# Reading a minibinder's interface with a YbjN domain

The surface this binder covers is a stretch of helix on the target, together with neighbouring loops and a little strand, where hydrophobic side chains mix with acidic ones. The target is a bacterial YbjN domain-containing protein, and the binder is a helical minibinder of 74 residues.

Target sequence: MRTTQDIENYLTQLGADYKVIKEGLWMVNLKDVDIDNLVISYVPPLVVFRINLMPVPEKRREEFFKRLLELNAMEMIHGAYGLEGDKIVLIDTLQVENLDLNEIQASIEALYFAVSHHFQELTAYLK

Starting binder sequence: MELTDEEVRRVAIQFLRMMGRKELAKGRFTKEEFKNFVEKTGNPEYEEFSEEIVEEVLEEAERIIREMKEVLKR

Co-folded model of the target and the binder:
């Protein structure tokens, strides 16, 4: 079973710009992405990757939510968009058992890839 | 049959999704891996792809992986 130290070592090996918020909670920042940071949570048996992306738009909500479902089905390598209260989030979840560097890397990269390709279209709903 | 760039990208994303997180590290993919993806997906449109379309999808998948790997280098 991987420990918090193992995960932290992986983040360092990846060259991620991260802060330890507390044991088992990391905030990852990417220089070229102007969004809230990616948060990684160690909650055995899971590791959860989460980005707070944007608020729910005030207008065209039905059209907006339909688009999120389409993106989830067709344009996500890993992870998915979700609704938490009045916020749109991106989430990916891994099992701690046998977790390796490549899996953590793939989750981080897939979520940021989605943001880089979808953000302008989605935030256009905010005007 | 010809696919738009957007359609090629979408197929490449579906292929990468099925490969799994660990397999993305290798960054290169074969026609046999694509054939396995087609068999498991059950999508009749994918079964009709010419070899030229399959090559185009695989090249796009590799391009996507290169783009993804640049995320943490910045």
């Amino acid at each position: 079973m991987r420990t918090t130290q193992d995960i932290e070592n992986y983040l360092t090996q990846l060259g991620a710009d991260y802060k330890v918020i507390k044991e088992g909670l990391w905030m990852v920042n990417l220089k070229d992405v102007d969004i809230d940071n990616l948060v990684i949570s160690y909650v055995p048996p899971l590791v959860v990757f989460r980005i707070n992306l944007m608020p729910v738009p005030e207008k065209r909500r039905e059209e907006f939510f339909k688009r999120l479902l389409e993106l989830n089905a067709m344009e996500m390598i890993h992870g998915a968009y979700g609704l938490e209260g009045d916020k749109i989030v991106l989430i990916d979840t891994l099992q701690v058992e046998n977790l390796d560097l490549n899996e953590i890397q793939a989750s981080i990269e897939a979520l940021y890839f989605a943001v880089s390709h979808h953000f302008q279209e989605l935030t256009a709903y905010l005007k | 049959m010809e696919l738009t760039d957007e359609e090629v990208r979408r197929v490449a994303i579906q292929f990468l999704r099925m490969m799994g997180r660990k397999e993305l590290a290798k960054g290169r993919f074969t026609k046999e891996e694509f054939k396995n993806f087609v068999e498991k997906t059950g999508n009749p449109e994918y079964e009709e792809f010419s070899e030229e379309i399959v090559e185009e999808v695989l090249e796009e998948a590799e391009r996507i992986i290169r783009e993804m790997k640049e995320v943490l280098k910045r």

Every structure and every change in binding described here is computed, not measured. Each mutant is made from, and compared with, the best design so far, called the template.

## Along the target's Asn72 to His78 stretch and Glu109

What does G20T do to target engagement? It is predicted to weaken it greatly. The binder's Gly20, in a loop, only grazes the target's His78, and threonine finds no lasting partner. The binder's Ile13 also loses the target's Ile77. A branched side chain may disturb the loop, though the contacts do not establish this.

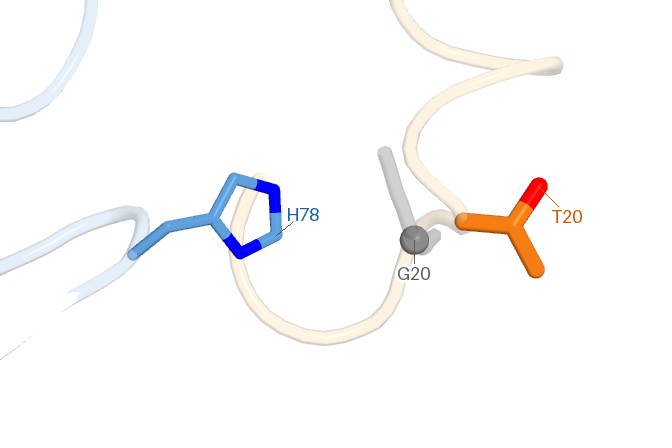
G20T beside the target's His78, with the old side chain gray, the new one orange and target residues blue. The close-ups each come from a single predicted structure, whose polar contacts are dashed; only those that persist from model to model count as bonds in the text.

Does M68A sacrifice binding strength? No, predicted strength improves, and this mutant becomes the template. Met68, in the binder's fifth helix, lies against the target's Ile77, Glu109, Ala110 and Phe113, while alanine keeps only Glu109. However, the binder's Lys69 gains a salt bridge to Glu109 and its Ile13 reaches Phe113. A smaller side chain may let its neighbours settle better.

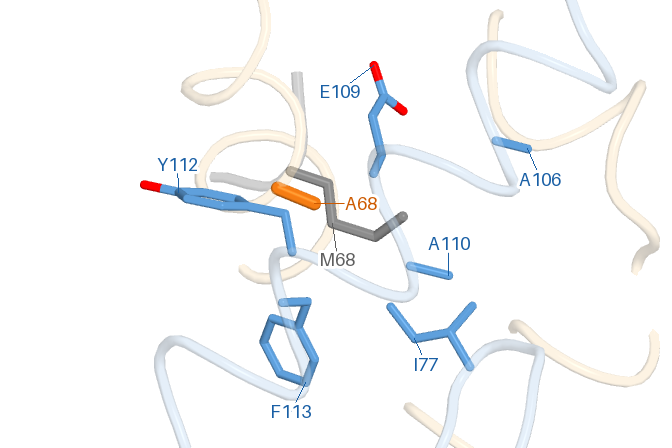
M68A among the target's Ile77, Glu109, Ala110 and Phe113.

Is it true that Q14D would boost affinity? No, computed affinity falls steeply. Gln14, in the binder's first helix, hydrogen-bonds to the backbone of the target's Ala73, and aspartate makes no steady contact. It is shorter and cannot donate a hydrogen bond, which probably explains the loss.

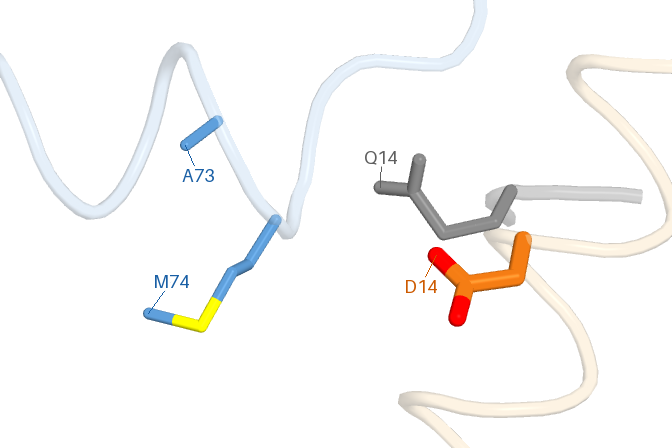
Q14D near the target's Ala73 and Met74.

Does binding drop with R10Y and I13R together? Yes, it is predicted to drop sharply, and the mutant has no reliable placement. In the template's first helix, Arg10 pairs with the target's Glu75, and Ile13 rests on Glu75, Met76, Ile77 and Phe113. A charge may suit that largely hydrophobic patch poorly, but either edit could be responsible.

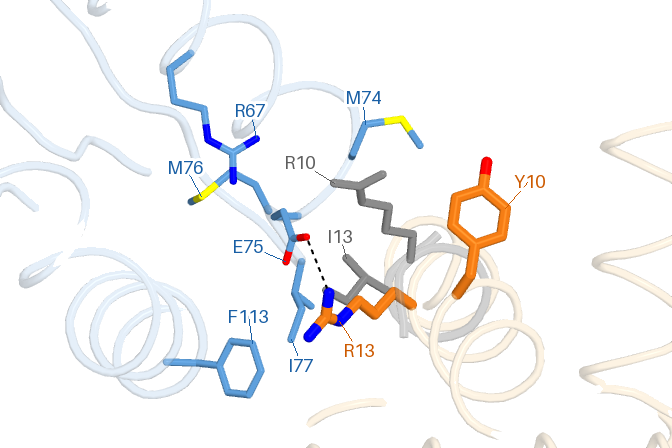
I13R and R10Y facing the target's Glu75, Met76, Ile77 and Phe113.

## The binder's fifth and first helices

How do E70K and L72F alter recognition of the target? Modelled recognition improves, and both edits join the template. In the binder's fifth helix, Leu72 touches the target's Leu14 and Ala16, and phenylalanine extends this to Gln105, Ile108 and Glu109. Lys70 merely brushes the target's Tyr112, where Glu70 had no steady partner. The ring's wider reach is a plausible explanation, although the edits are not tested separately.

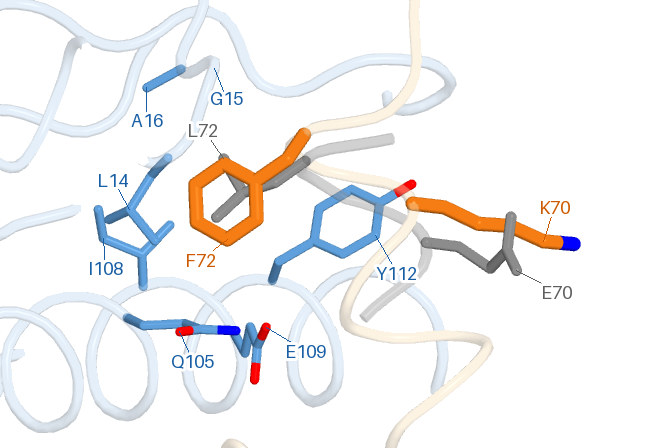
L72F and E70K near the target's Leu14, Ala16, Ile108 and Tyr112.

Should you prioritize a binder with L16M and R74A? No, predicted binding falls. In the binder's first helix, Met16 rests on the target's Ile77 just as Leu16 does. At the binder's tip, alanine gives up Arg74's faint touch on the target's Lys31. These small differences do not clearly explain the decline.

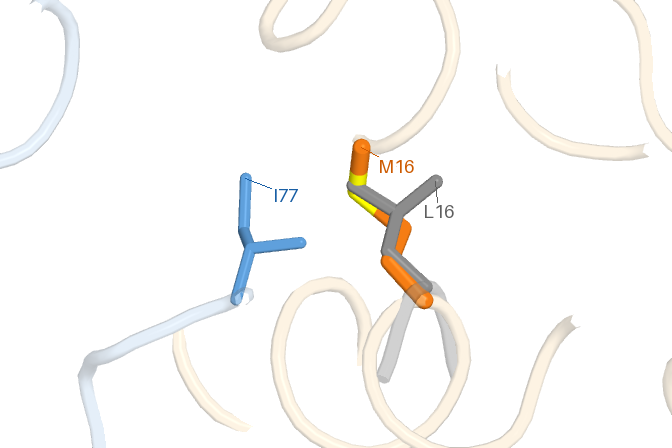
L16M against the target's Ile77.

What follows for engagement from R9F? The prediction is much weaker engagement, with no dependable binding position. Arg9, in the template's first helix, lies against the target's His117 and hydrogen-bonds to it. Phenylalanine cannot make that bond, which may matter in this setting.

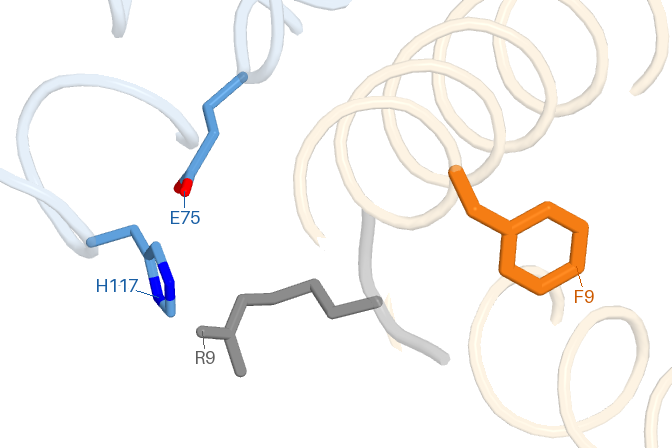
R9F near the target's Glu75 and His117, with the mutant laid onto the template's pose.

Do R10Y and A68H cost binding strength? Yes, a great deal in the prediction. The binder's Tyr10 trades a salt bridge with the target's Glu75 for contact with Met74. Its His68 meets the target's Tyr112 and Phe113 instead of Glu109, while its Ile13 leaves Met76 and Ile77. Renewed bulk at position 68 may shift the binder, though tyrosine could also contribute.

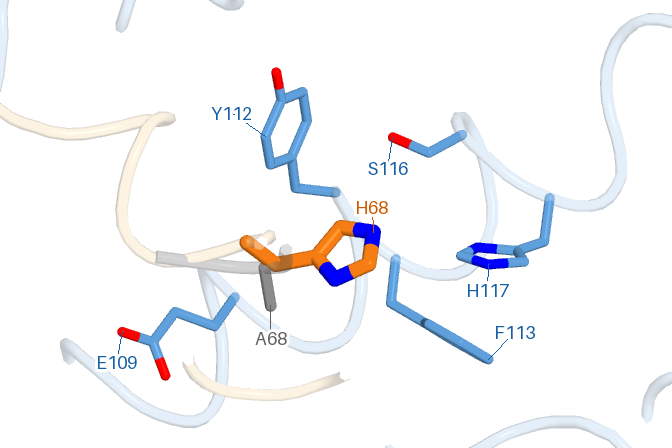
A68H near the target's Glu109, Tyr112 and Phe113.

True or false: would A68S with V71T raise affinity? False; expected affinity goes far down. The binder's Ser68 still touches the target's Glu109. Its Thr71 keeps Tyr112 and hydrogen-bonds to the backbone of the target's Lys31, but loses valine's contact with Ile108. The binder's Lys69 and Phe72 both let go of Glu109. New hydrogen bonds apparently do not compensate for making this face more polar.

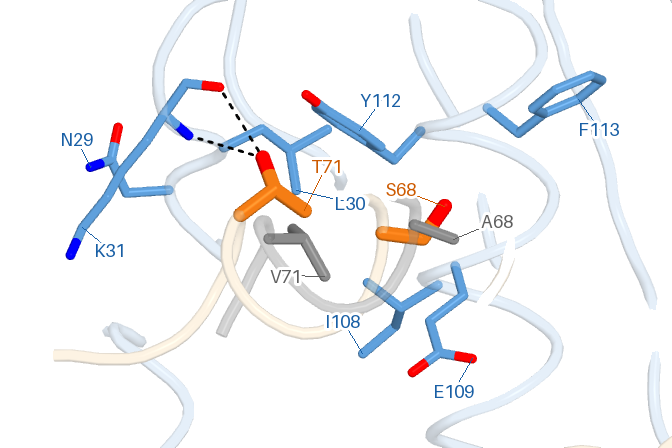
V71T and A68S near the target's Lys31, Ile108, Glu109 and Tyr112.

## Across the interface, from Glu75 to Asp92

Does binding drop with R9K, A25S, K69R and R74W? No, it is predicted to hold about steady, so the template stays. The binder's Lys9 swaps the target's His117 for a salt bridge with Glu75. Ser25, in the second helix, keeps the target's Asn102, and Arg69 keeps the bridge to Glu109. Trp74 only skims the target's Leu14 and Gly15, as arginine skims Lys31. Mostly similar chemistry fits the similar result.

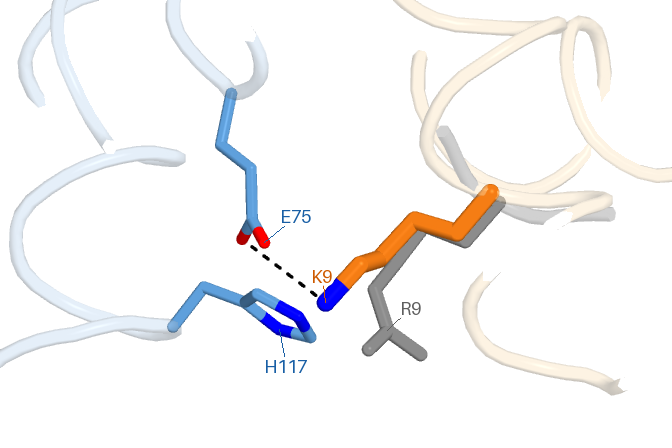
R9K near the target's Glu75 and His117.

How do R9G, Q14M, R17F and K70R change recognition? It becomes far worse in the model. The binder's Gly9 loses the target's His117, and its Met14 loses a hydrogen bond to the target's backbone. Arg17, also in the first helix, bonds to the backbone of the target's Asn72, Ala73 and Met76, whereas phenylalanine only grazes that stretch. A new salt bridge from the binder's Arg70 to the target's Asp32 seems too little to offset the missing donors.

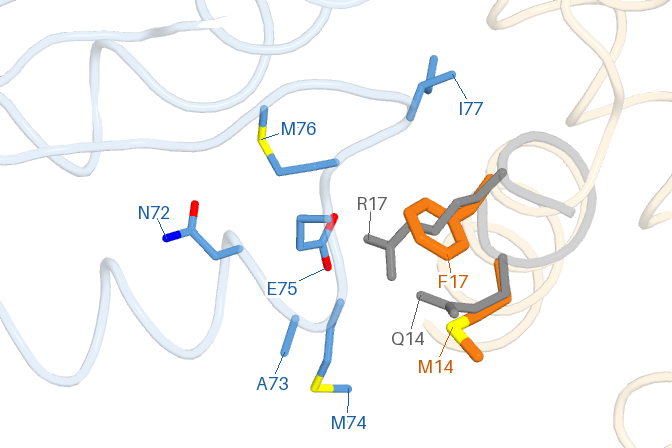
R17F and Q14M along the target's Asn72 to Ile77.

Is a mutant with R10K, L16M, I64P and F72M worth making first? No, computed binding falls a long way. The binder's Lys10 loses the salt bridge to the target's Glu75, while Met16 adds Phe113 to its Ile77 contact. Pro64 keeps the target's Phe113 and adds His117, but may strain the binder's fifth helix. Met72 gains a backbone bond to the target's Asp17, yet retains only Ile108 of the ring's partners. No single edit can be blamed.

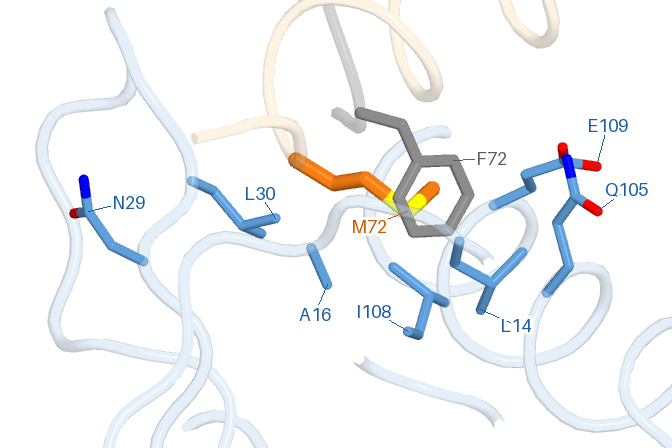
F72M near the target's Leu14, Ala16, Ile108 and Glu109.

What would you expect from I13W with R21Q? Engagement is predicted to be far weaker. Arg21, in the binder's second helix, forms a salt bridge with the target's Asp92, hydrogen-bonds to Ser107 and lies against Leu94. Shorter, neutral glutamine loses all three. The binder's Trp13 adds the target's Met74 and Phe113 to isoleucine's contacts, but its bulk may displace neighbours, since the binder's Arg9 and Arg10 both lose contacts.

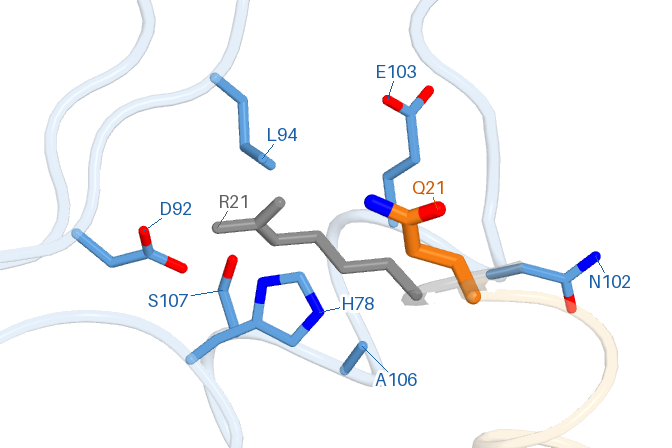
R21Q near the target's His78, Asp92, Leu94 and Ser107.

Is binding strength sacrificed by I13K, R21L, A25M and R74A? Yes, heavily in the prediction, and no trustworthy arrangement emerges. On the binder, lysine brings charge to the position facing the target's Met76 and Ile77, and leucine cannot pair with Asp92. Methionine adds bulk beside the target's Asn102, and alanine shortens the side chain near Lys31. The first two edits are plausible causes, but neither is isolated.

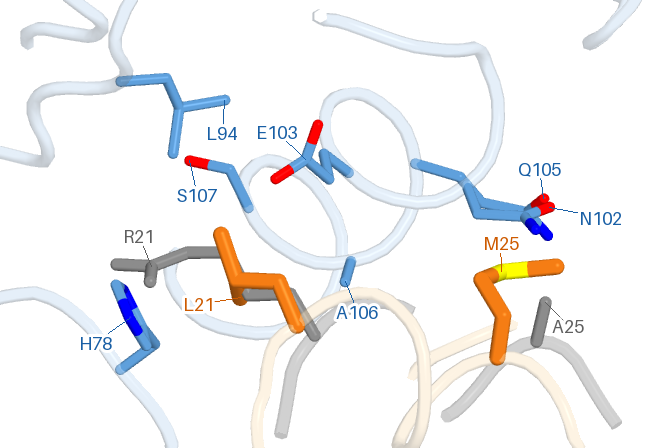
R21L and A25M near the target's His78, Leu94, Asn102 and Ser107.

Is it true that R9F, R10E, G20P and V71I together boost affinity? Yes, predicted affinity goes up, and all four enter the template. The binder's Phe9 lies on the target's Glu75, Phe113 and His117, and Ile71 adds the target's Leu30 to valine's Ile108 and Tyr112. Glu10 touches the target's Met74, though it replaces the Glu75 salt bridge with a like charge nearby. Pro20 has no steady contact and may act through loop shape. Broader hydrophobic packing could explain the gain. Since R9F fares badly alone, its effect evidently depends on the accompanying edits.

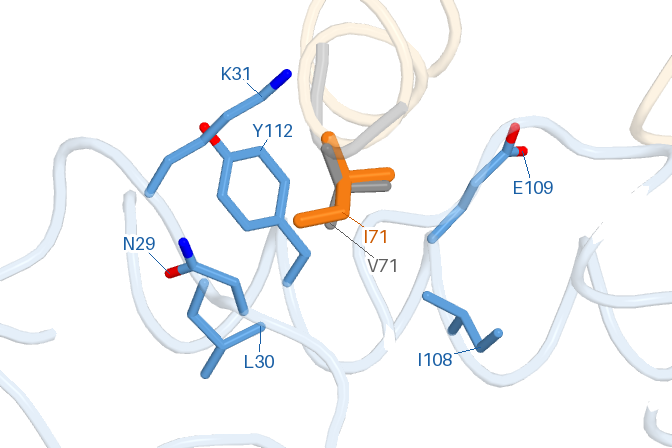
V71I near the target's Leu30, Ile108 and Tyr112.

Does binding drop with R21Q, I64V, K69F and F72Y? Yes, predicted binding plunges, and the mutant cannot be placed with confidence. The edits remove the binder's charges facing the target's Asp92 and Glu109, trim the side chain on Phe113, and add a hydroxyl near Leu14 and Ile108. Losing two salt bridges probably matters, though the effects cannot be separated.

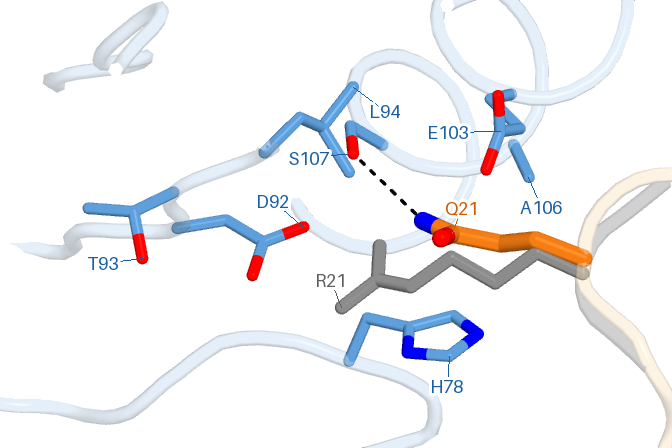
R21Q near the target's Asp92, Leu94 and Ser107.

## What this target wants

The best design overall carries R9F, R10E, G20P, M68A, E70K, V71I and L72F, and is predicted to bind far better than the starting design.

Final binder sequence: MELTDEEVFEVAIQFLRMMPRKELAKGRFTKEEFKNFVEKTGNPEYEEFSEEIVEEVLEEAERIIREAKKIFKR

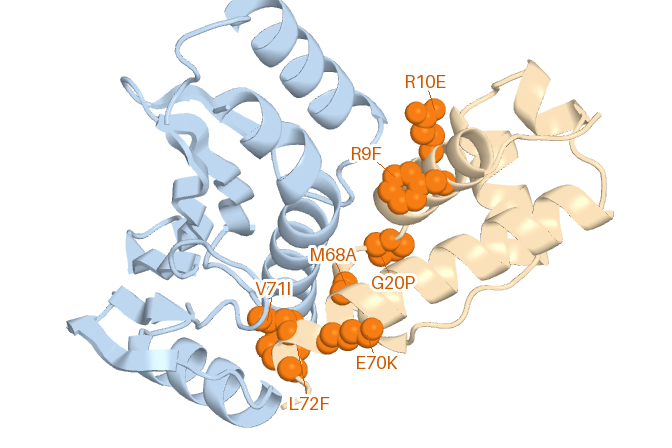
The final complex, with the target pale blue, the binder pale orange and side chains that differ from the start as orange spheres.

The predictions favor hydrogen-bond donors at binder positions 14 and 17, facing the target's backbone from Asn72 to Met76. They also favor arginine at binder position 21 for the target's Asp92 and Ser107, and a positive charge at 69 for Glu109. The binder's Ile13 and Leu16 cover the target's Met76 and Ile77, and its Ile64 covers Phe113. Binder position 68 does best with small, nonpolar alanine, while isoleucine at 71 and phenylalanine at 72 suit the target's hydrophobic surface around Ile108.

The predictions discourage aspartate at binder position 14 and threonine at 20. On weaker evidence from combined edits, they also discourage charge or extra bulk at 13, replacing Arg21, proline at 64, and polar side chains at 68 and 71. Phenylalanine at 9 is favored only in company, here with Glu10, Pro20 and Ile71.